# Binding a helix-and-strand surface on a Lacticaseibacillus phage resistance protein

This site asks a binder to do several kinds of chemistry at once. Aromatic and aliphatic side chains from a helix and the neighboring strands form a surface that needs nonpolar cover. A strand edge offers backbone hydrogen bonds, and the surrounding rim carries both acidic and basic groups. The target is a phage resistance protein from Lacticaseibacillus, or possibly one domain of it.

Target sequence: MPRKSRKMPYKKIIAIYCEGESEKAYFKMLKRKYHAANVHVHSPKLVITSVGLSGMSLLKKAFQKVQRLKSNEQAEEVYVVFDRDSLGPSEIADCRRFAMQHNMSIISQMSILKSGS

The starting design is a 92-residue minibinder whose short strand pairs with the target's strand edge while its helices lie over the adjoining surface.

Starting binder sequence: GGEEIAIPMSRKDARMIIFIPIFLDAVQDVDPEAAREVQEAKQRFLRRLRSSSPEEAPRLLREHKEEVGRIVARRSEETRRLFRRKERAFSQ

This is the structural model for those sequences.
């Protein structure tokens, strides 16, 4: 049971947890175009996951997924992407507080179809 | 893939991709009109990106960032300060 000095290579990742396919599609399109142009890419790896949840539920699931990363992976940055149209101001504030507490960043947006906000 | 997509890319490029969405999230409560203009710029950028070659993508992304900067330059000091803070945080 030697536990000494094996230095595993870190796989530093930038993790993005999305509500649905439309949010994921933005990053997928950029991945396809940008990856083809970046022939000498270094870590971190950008990892995008569609979860099918929103708001606080998505944040909690994203935190669970971060905690379950392999021992040789480190989530250098974590972003959580969802549409805020169905959330009130207090719900958004709670989400931001949870994200801050757990070192995650929120990317929330109002639907573009809602004119005048 | 299934529920996960992994992209090998530099930290600088990944952060540049994320920068505008992060700024958009922050500015929605500070300057909703600026947020709307940035959202429209994002739609224009995505249309251009869809029809572009892979070699053009880094240039198009830089131009998109510059367009957002021009939108922000016409706004309040609070909005401009927010943009500069996010830009500094994500430009390393």
């Amino acid at each position: 049971m030697p536990r000494k000095s094996r230095k595993m290579p870190y796989k530093k990742i930038i993790a993005i947890y999305c509500e649905g396919e439309s949010e994921k599609a933005y990053f997928k399109m950029l991945k396809r175009k940008y990856h083809a142009a970046n022939v000498h890419v270094h870590s971190p790896k950008l990892v995008i996951t569609s979860v099918g949840l929103s708001g606080m539920s998505l944040l909690k699931k994203a935190f669970q997924k971060v905690q379950r990363l392999k021992s040789n992976e480190q989530a250098e940055e974590v972003y959580v992407v969802f549409d805020r149209d169905s959330l009130g101001p207090s719900e958004i504030a709670d989400c931001r507080r949870f994200a801050m507490q757990h070192n995650m960043s929120i990317i929330s947006q109002m639907s573009i179809l809602k004119s005048g906000s | 893939g299934g529920e996960e997509i992994a992209i090998p890319m530099s930290r600088k490029d990944a952060r540049m991709i994320i920068f505008i969405p992060i700024f958009l999230d922050a500015v929605q409560d500070v300057d909703p009109e600026a947020a709307r203009e940035v959202q429209e710029a994002k739609q224009r950028f995505l249309r251009r990106l869809r029809s572009s070659s892979p070699e053009e993508a880094p240039r198009l992304l830089r131009e998109h960032k510059e367009e957002v900067g021009r939108i922000v330059a016409r706004r309040s000091e609070e909005t401009r300060r927010l943009f500069r803070r996010k830009e500094r945080a994500f430009s390393q």

All structures and binding outcomes here are computed by a model rather than measured. Every mutation is in the binder, and each mutant is built on and compared with the baseline, meaning the best design up to that point.

## The first helix, the strand and the second helix

D25M replaces a first-helix aspartate that forms salt bridges with target R84 and R96, packs against target I107 and S108, and hydrogen-bonds to both the side chain and backbone of S108. According to the structural model, D25M greatly decreases binding, and no reliable pose emerges. Methionine has neither the charge nor the oxygen atoms for those polar interactions, which probably explains the loss.

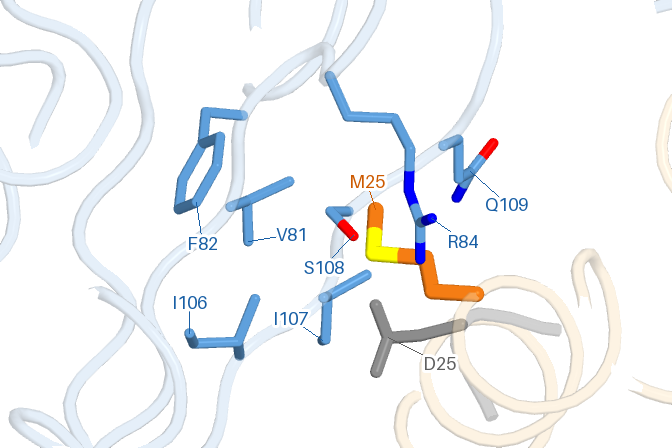
D25M overlaid on the baseline pose near target R84, I107 and S108, with the old side chain in gray, the new one in orange and target residues in blue. Each close-up shows one of several predicted models, with close polar atoms joined by dashes; only those that persist from model to model count as bonds in the text.

The next mutant pairs E4N with L49F. Binder E4 sits in the strand against target V47, while binder L49, in the second helix, packs on target M29, L30 and K33 and has a backbone hydrogen bond to K33. This binder is predicted to underperform the baseline. F49 keeps the leucine's partners, N4 moves to target T49, and binder I5 loses contact with target K31. The strand may sit less well, but neither mutation can be singled out.

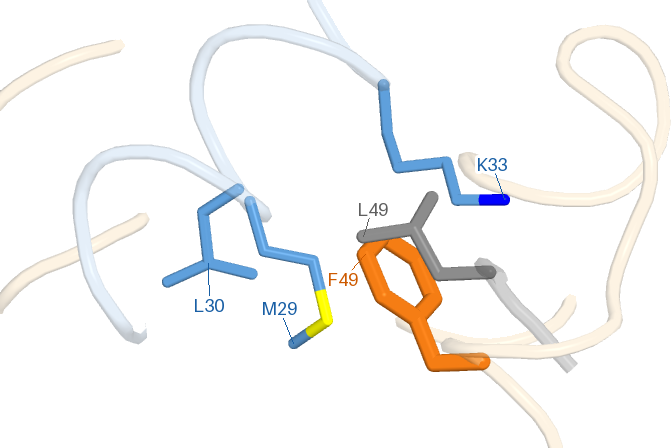
L49F beside target M29, L30 and K33.

I17N changes a first-helix isoleucine that rests on target L30 and Y34 and has a backbone hydrogen bond to target Y26. Modeling suggests that the binder loses much of its affinity, and its placement becomes uncertain. A polar amide is probably a poor fit among these nonpolar surfaces, where it would shed water with little in return.

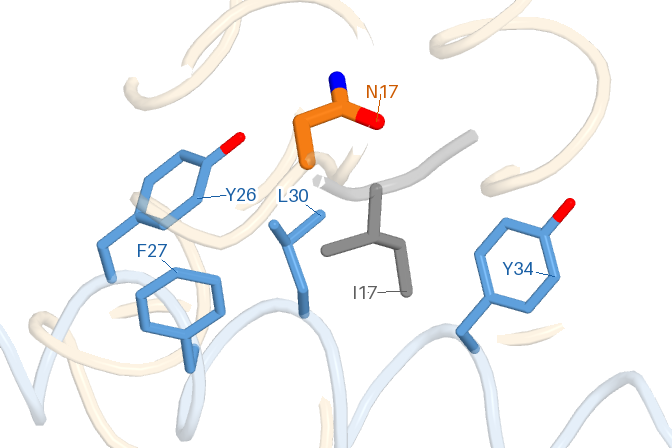
I17N overlaid on the baseline pose among target Y26, F27, L30 and Y34.

E4H and D25Q together alter the strand contact with target V47 and the polar network around target R84, R96 and S108. The predicted grip loosens sharply, leaving no dependable pose. Glutamine can hydrogen-bond, but it is neutral and longer than aspartate. That mismatch would fit the D25M result, although H4 may also contribute.

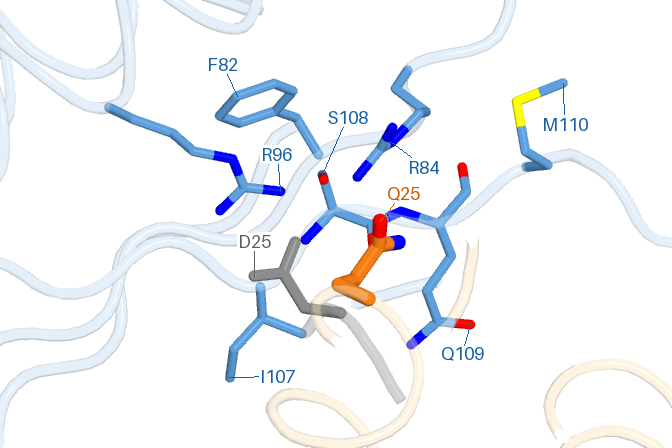
D25Q overlaid on the baseline pose near target R84, R96 and S108.

## Around the start of the first helix

R15Q substitutes an amide for the binder arginine that forms a salt bridge with target E77. The model reports severely impaired binding and cannot place the binder with confidence. Glutamine remains polar but is shorter and uncharged, so the missing ion pair is the likely cause.

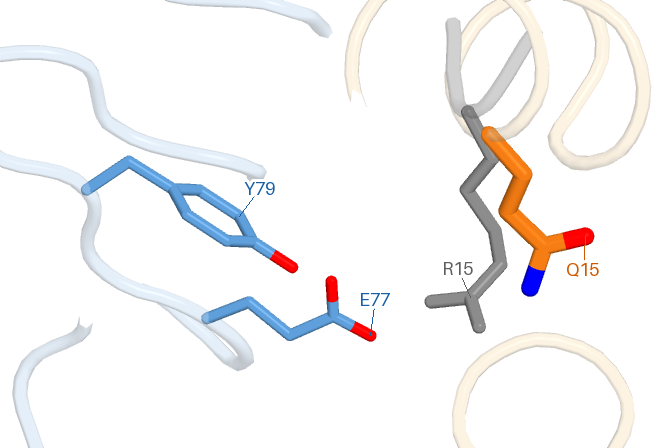
R15Q next to target E77 and Y79.

M9L comes with Q28D. Binder M9 lies in the loop after the strand, against target Y34 and L46, and binder Q28 hydrogen-bonds from the first helix to the backbone of target S108 and M110. The predicted effect is that binding gets much weaker, with no settled pose. Leucine branches where methionine is flexible, and aspartate lacks glutamine's reach and hydrogen-bond donor. Either change could be responsible.

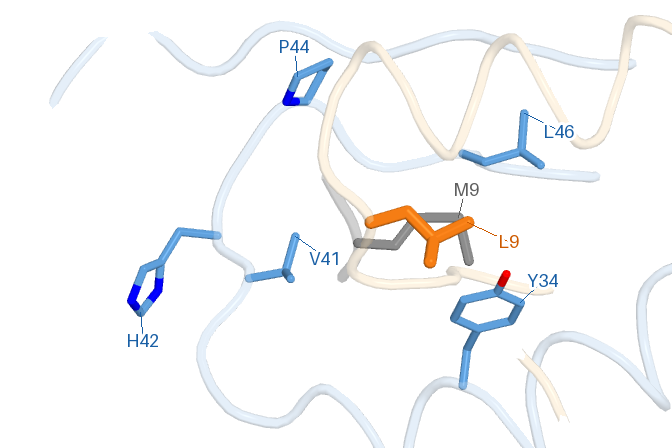
M9L near target Y34, V41, P44 and L46.

R15Y puts an aromatic ring in place of the arginine paired with target E77. In the model, this decreases binding by a wide margin and yields no trustworthy complex. Tyrosine offers length and a hydroxyl group, but these apparently do not substitute for a positive charge.

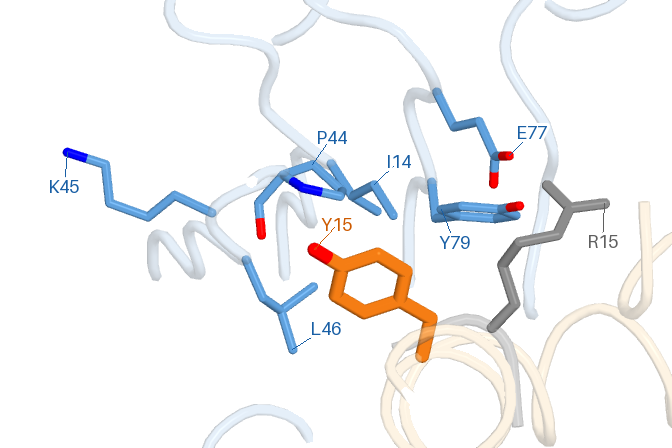
R15Y overlaid on the baseline pose near target I14, L46, E77 and Y79.

M16Y changes a first-helix residue that has no persistent contact with the target. The mutant is predicted to fall far short of the baseline, and its pose is unresolved. The contacts do not explain this. A bulky ring might disturb the binder's own packing or crowd the interface, but that is speculation.

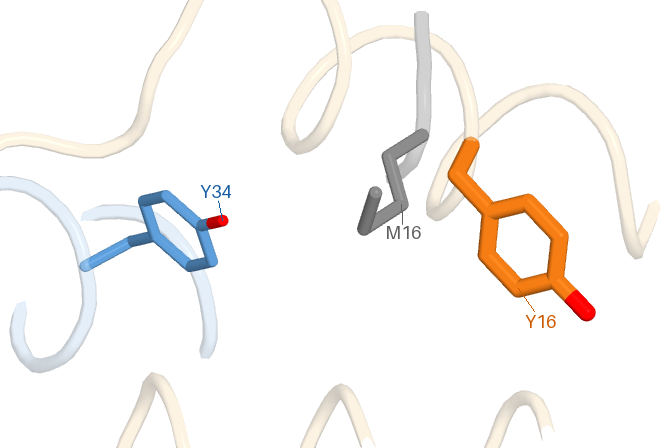
M16Y overlaid on the baseline pose near target Y34.

## The second helix and the contacts across the sheet

K42M replaces a second-helix lysine that packs on target Y26 and hydrogen-bonds to target Q109. Modeling suggests that the binder loses affinity. M42 keeps Y26 and adds target I112, but cannot make the bond to Q109. Elsewhere, binder Q43 gains a hydrogen bond to target S115 while binder Q28 loses its bond to the target S108 backbone. The added contacts seemingly do not pay for the lost ones.

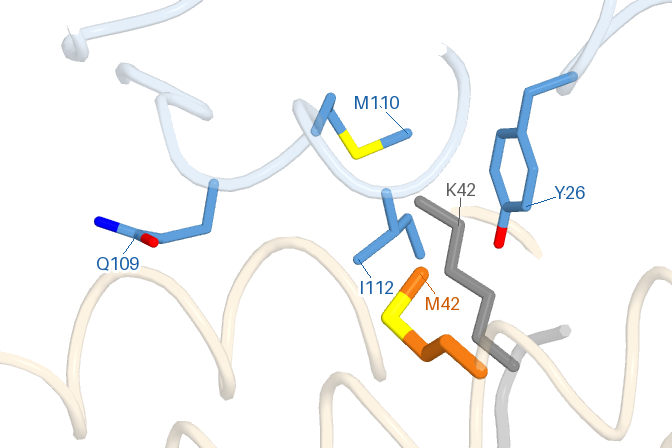
K42M among target Y26, Q109, M110 and I112.

I18W and F90V change two binder residues that touch target Y79: I18 in the first helix, which also touches target I16, and F90 in the fourth. The modeled grip becomes far looser, and no convincing pose is found. Tryptophan may be too large for the space over the sheet, while valine may be too short to reach Y79. This mutant cannot separate the two effects.

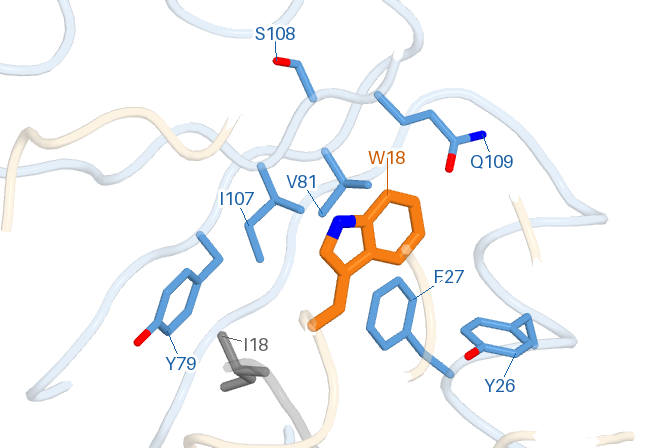
I18W with target F27, Y79, V81 and I107 nearby.

R15M offers target E77 a long, flexible, nonpolar chain in place of its arginine partner. The computed result is heavily impaired binding, without a reliable placement. Amide, aromatic and nonpolar replacements all fare alike, which points to their shared lack of positive charge.

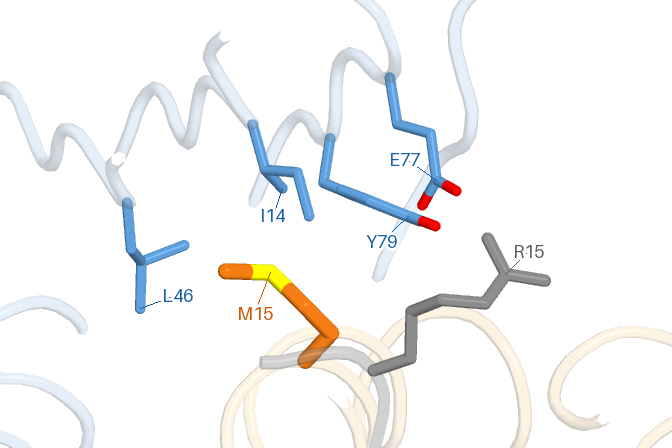
R15M overlaid on the baseline pose near target I14, L46, E77 and Y79.

I18G removes the side chain that covers target I16 and Y79, and the accompanying K42F puts a ring where lysine meets target Y26 and Q109. Binding is expected to get much weaker, and the model settles on no clear pose. Glycine would leave a gap and tends to destabilize helices, while phenylalanine cannot hydrogen-bond to Q109. Both may contribute.

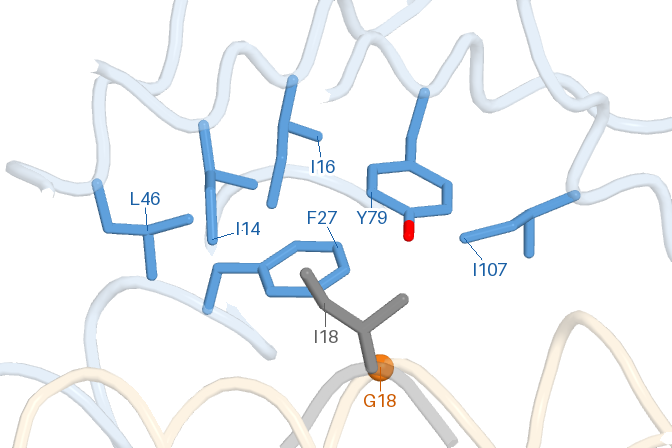
I18G overlaid on the baseline pose near target I16, F27, L46 and Y79.

E3Q and K42Q each turn a charged residue into a neutral amide. Binder E3, just before the strand, pairs through its backbone with target S50, and binder K42 contacts target Y26 and Q109. According to the model, the pair decreases binding. Q3 keeps the S50 bond and adds a backbone hydrogen bond to target K24, while Q42 packs on target Y26 and I112 without bonding to Q109. Binder P21 gains target F27, and binder I7 loses target I48. The resemblance to K42M suggests a cost at position 42, though removing an acid near the target's lysines could also matter.

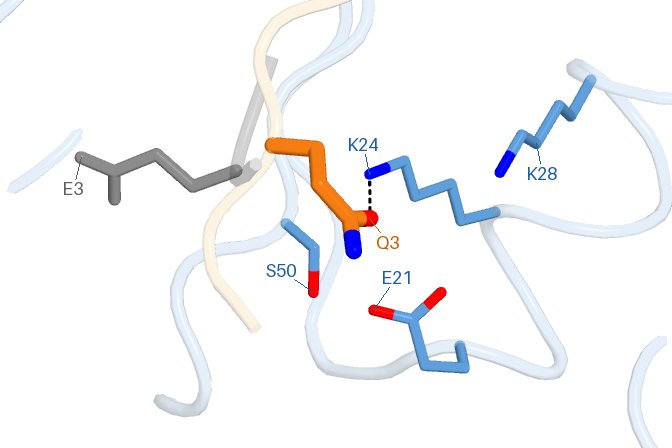
E3Q near target E21, K24, K28 and S50.

D25G and L49A shrink two binder residues, the aspartate held by target R84, R96 and S108 and the leucine lying on target M29, L30 and K33. This binder is predicted to underperform the baseline badly and has no well-defined pose. Losing the aspartate may be enough, judging from D25M, but alanine also offers less nonpolar cover. The starting design is still the baseline.

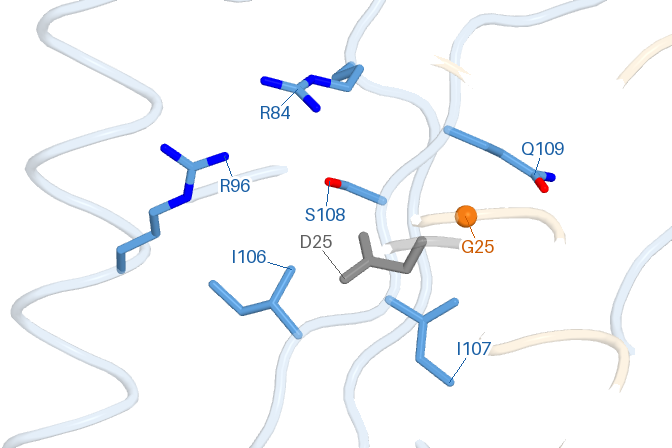
D25G near target R84, R96, I107 and S108.

## The strand edge and the nonpolar face

A6R is combined with I17V. Binder A6, in the strand, only grazes target K31, K45, L46 and V47, while binder I17 packs on target L30 and Y34 and has a backbone bond to target Y26. Modeling suggests that the binder gains affinity, and this mutant becomes the baseline.

R6 packs on target P44 and V47 and forms a salt bridge with target E73. V17 keeps the backbone bond and packs on target Y26, F27 and L30. Binder I7 adds packing on target F27 and L30 and a backbone hydrogen bond to target K45, although binder R11 loses target P44. The new ion pair and closer strand pairing plausibly help, and valine preserves the nonpolar character that asparagine lacks. Neither mutation is tested alone, so the credit stays with the pair.

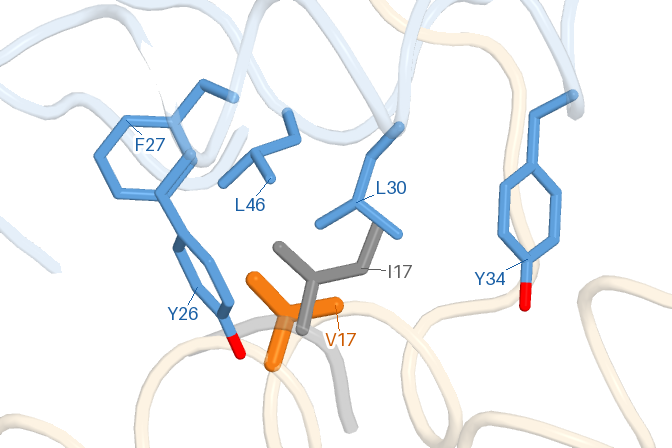
I17V among target Y26, F27, L30, Y34 and L46.

P21M replaces a proline within the first helix that, in this baseline, touches only target I107. The predicted grip tightens greatly, and the mutation is carried forward with A6R and I17V. M21 keeps I107 and reaches target F27 and V81. Binder P8 gains target Y34, while binder V17 gives up packing on target Y26 and binder I18 loses target I14 and L46. Methionine probably fills a nonpolar space between the target's helix and sheet that proline cannot reach. Restoring a backbone NH may also steady the binder's helix.

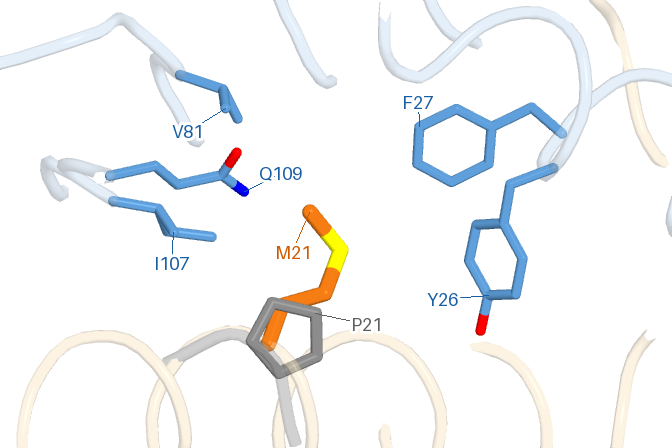
P21M among target Y26, F27, V81 and I107.

## The fourth helix and the polar rim

F90V, now on its own, shortens the binder side chain that lies on target Y79. The model indicates impaired binding. V90 makes no lasting target contact, and although binder L49 gains packing on target L30 and K33, this does not appear to compensate. The aromatic ring probably supplies reach and surface that valine lacks.

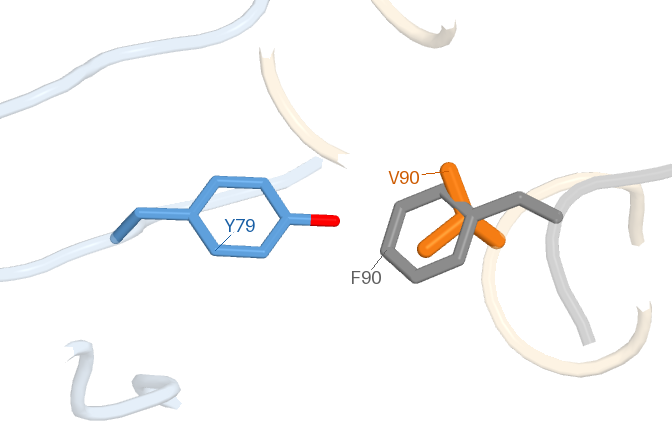
F90V beside target Y79.

D25I changes an aspartate that, in the current baseline, packs on target I107 and S108 and hydrogen-bonds to the side chain and backbone of S108. The predicted effect is far weaker binding, with no credible pose. The aspartate's earlier salt bridges are absent from this baseline, so its hydrogen bonds, which isoleucine cannot make, seem important in their own right.

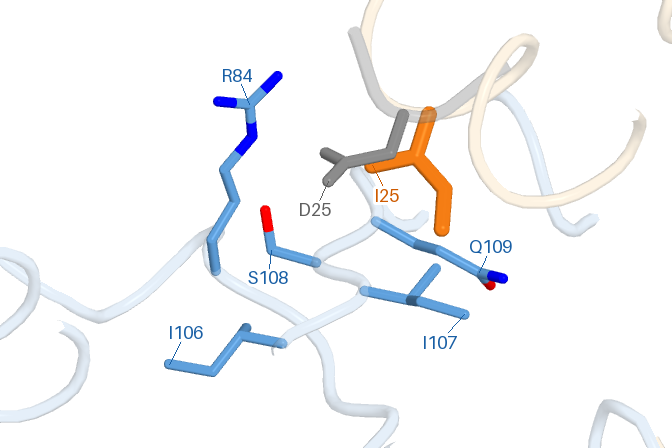
D25I overlaid on the baseline pose near target R84, I107 and S108.

R11K is paired with D25Q. Binder R11, in the first helix, forms a salt bridge with target E76 and packs close to the like-charged target K45, while binder D25 holds target S108. According to the structural model, the pair decreases binding, though the binder keeps a defined pose. K11 retains the salt bridge and the packing. Q25 still lies on target I107 and S108 but loses the hydrogen bonds, and binder V17 and L49 pick up target Y26 and K33, respectively. The lost bonds are the likelier cause, although R11K is not isolated. The drop is smaller than with E4H and D25Q, perhaps because the baseline and the partner mutation differ.

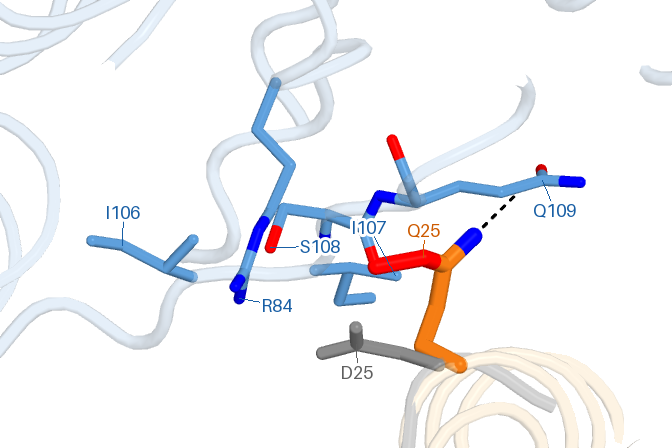
D25Q near target R84, I107, S108 and Q109.

## What the target wants from a binder

The best design carries A6R, I17V and P21M. It is predicted to bind far better than the starting design, with a confidently modeled interface.

Final binder sequence: GGEEIRIPMSRKDARMVIFIMIFLDAVQDVDPEAAREVQEAKQRFLRRLRSSSPEEAPRLLREHKEEVGRIVARRSEETRRLFRRKERAFSQ

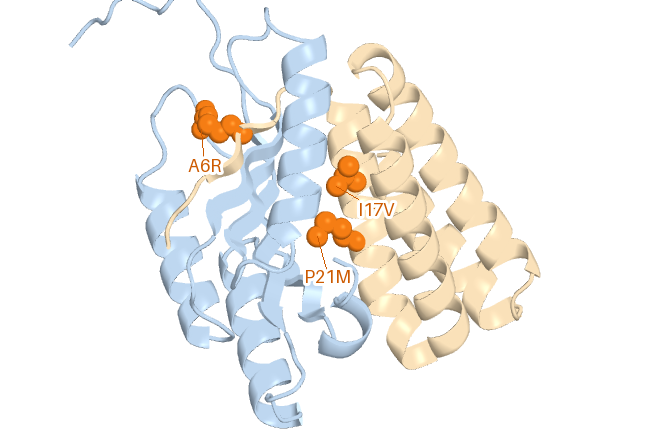
The whole final complex, with the target in pale blue, the binder in pale orange and the side chains that differ from the start as orange spheres.

The predictions favor a nonpolar center matched to the available space. The clearest gain comes from methionine at binder position 21, reaching target F27, V81 and I107. Binder position 17 suits valine or isoleucine against target L30, and position 90 prefers phenylalanine to valine against target Y79. Isoleucine at binder position 18 is worth keeping over target I16 and Y79, though its replacements are tested only in pairs.

Along the edge, the modeled binder strand pairs with the backbone of target K45, L46 and I48, with binder I5 and I7 providing nonpolar cover. Arginine at binder position 6 adds a salt bridge to target E73 and is favored in combination with V17.

At the rim, the predictions favor keeping binder D25 for its hydrogen bonds to target S108 and binder R15 for its charge opposite target E77. They also favor lysine at binder position 42, although its bond to target Q109 is absent from the final model. The changes to avoid are neutral replacements at these positions, a polar amide at binder position 17, and tyrosine at binder position 16, whose large predicted cost remains unexplained.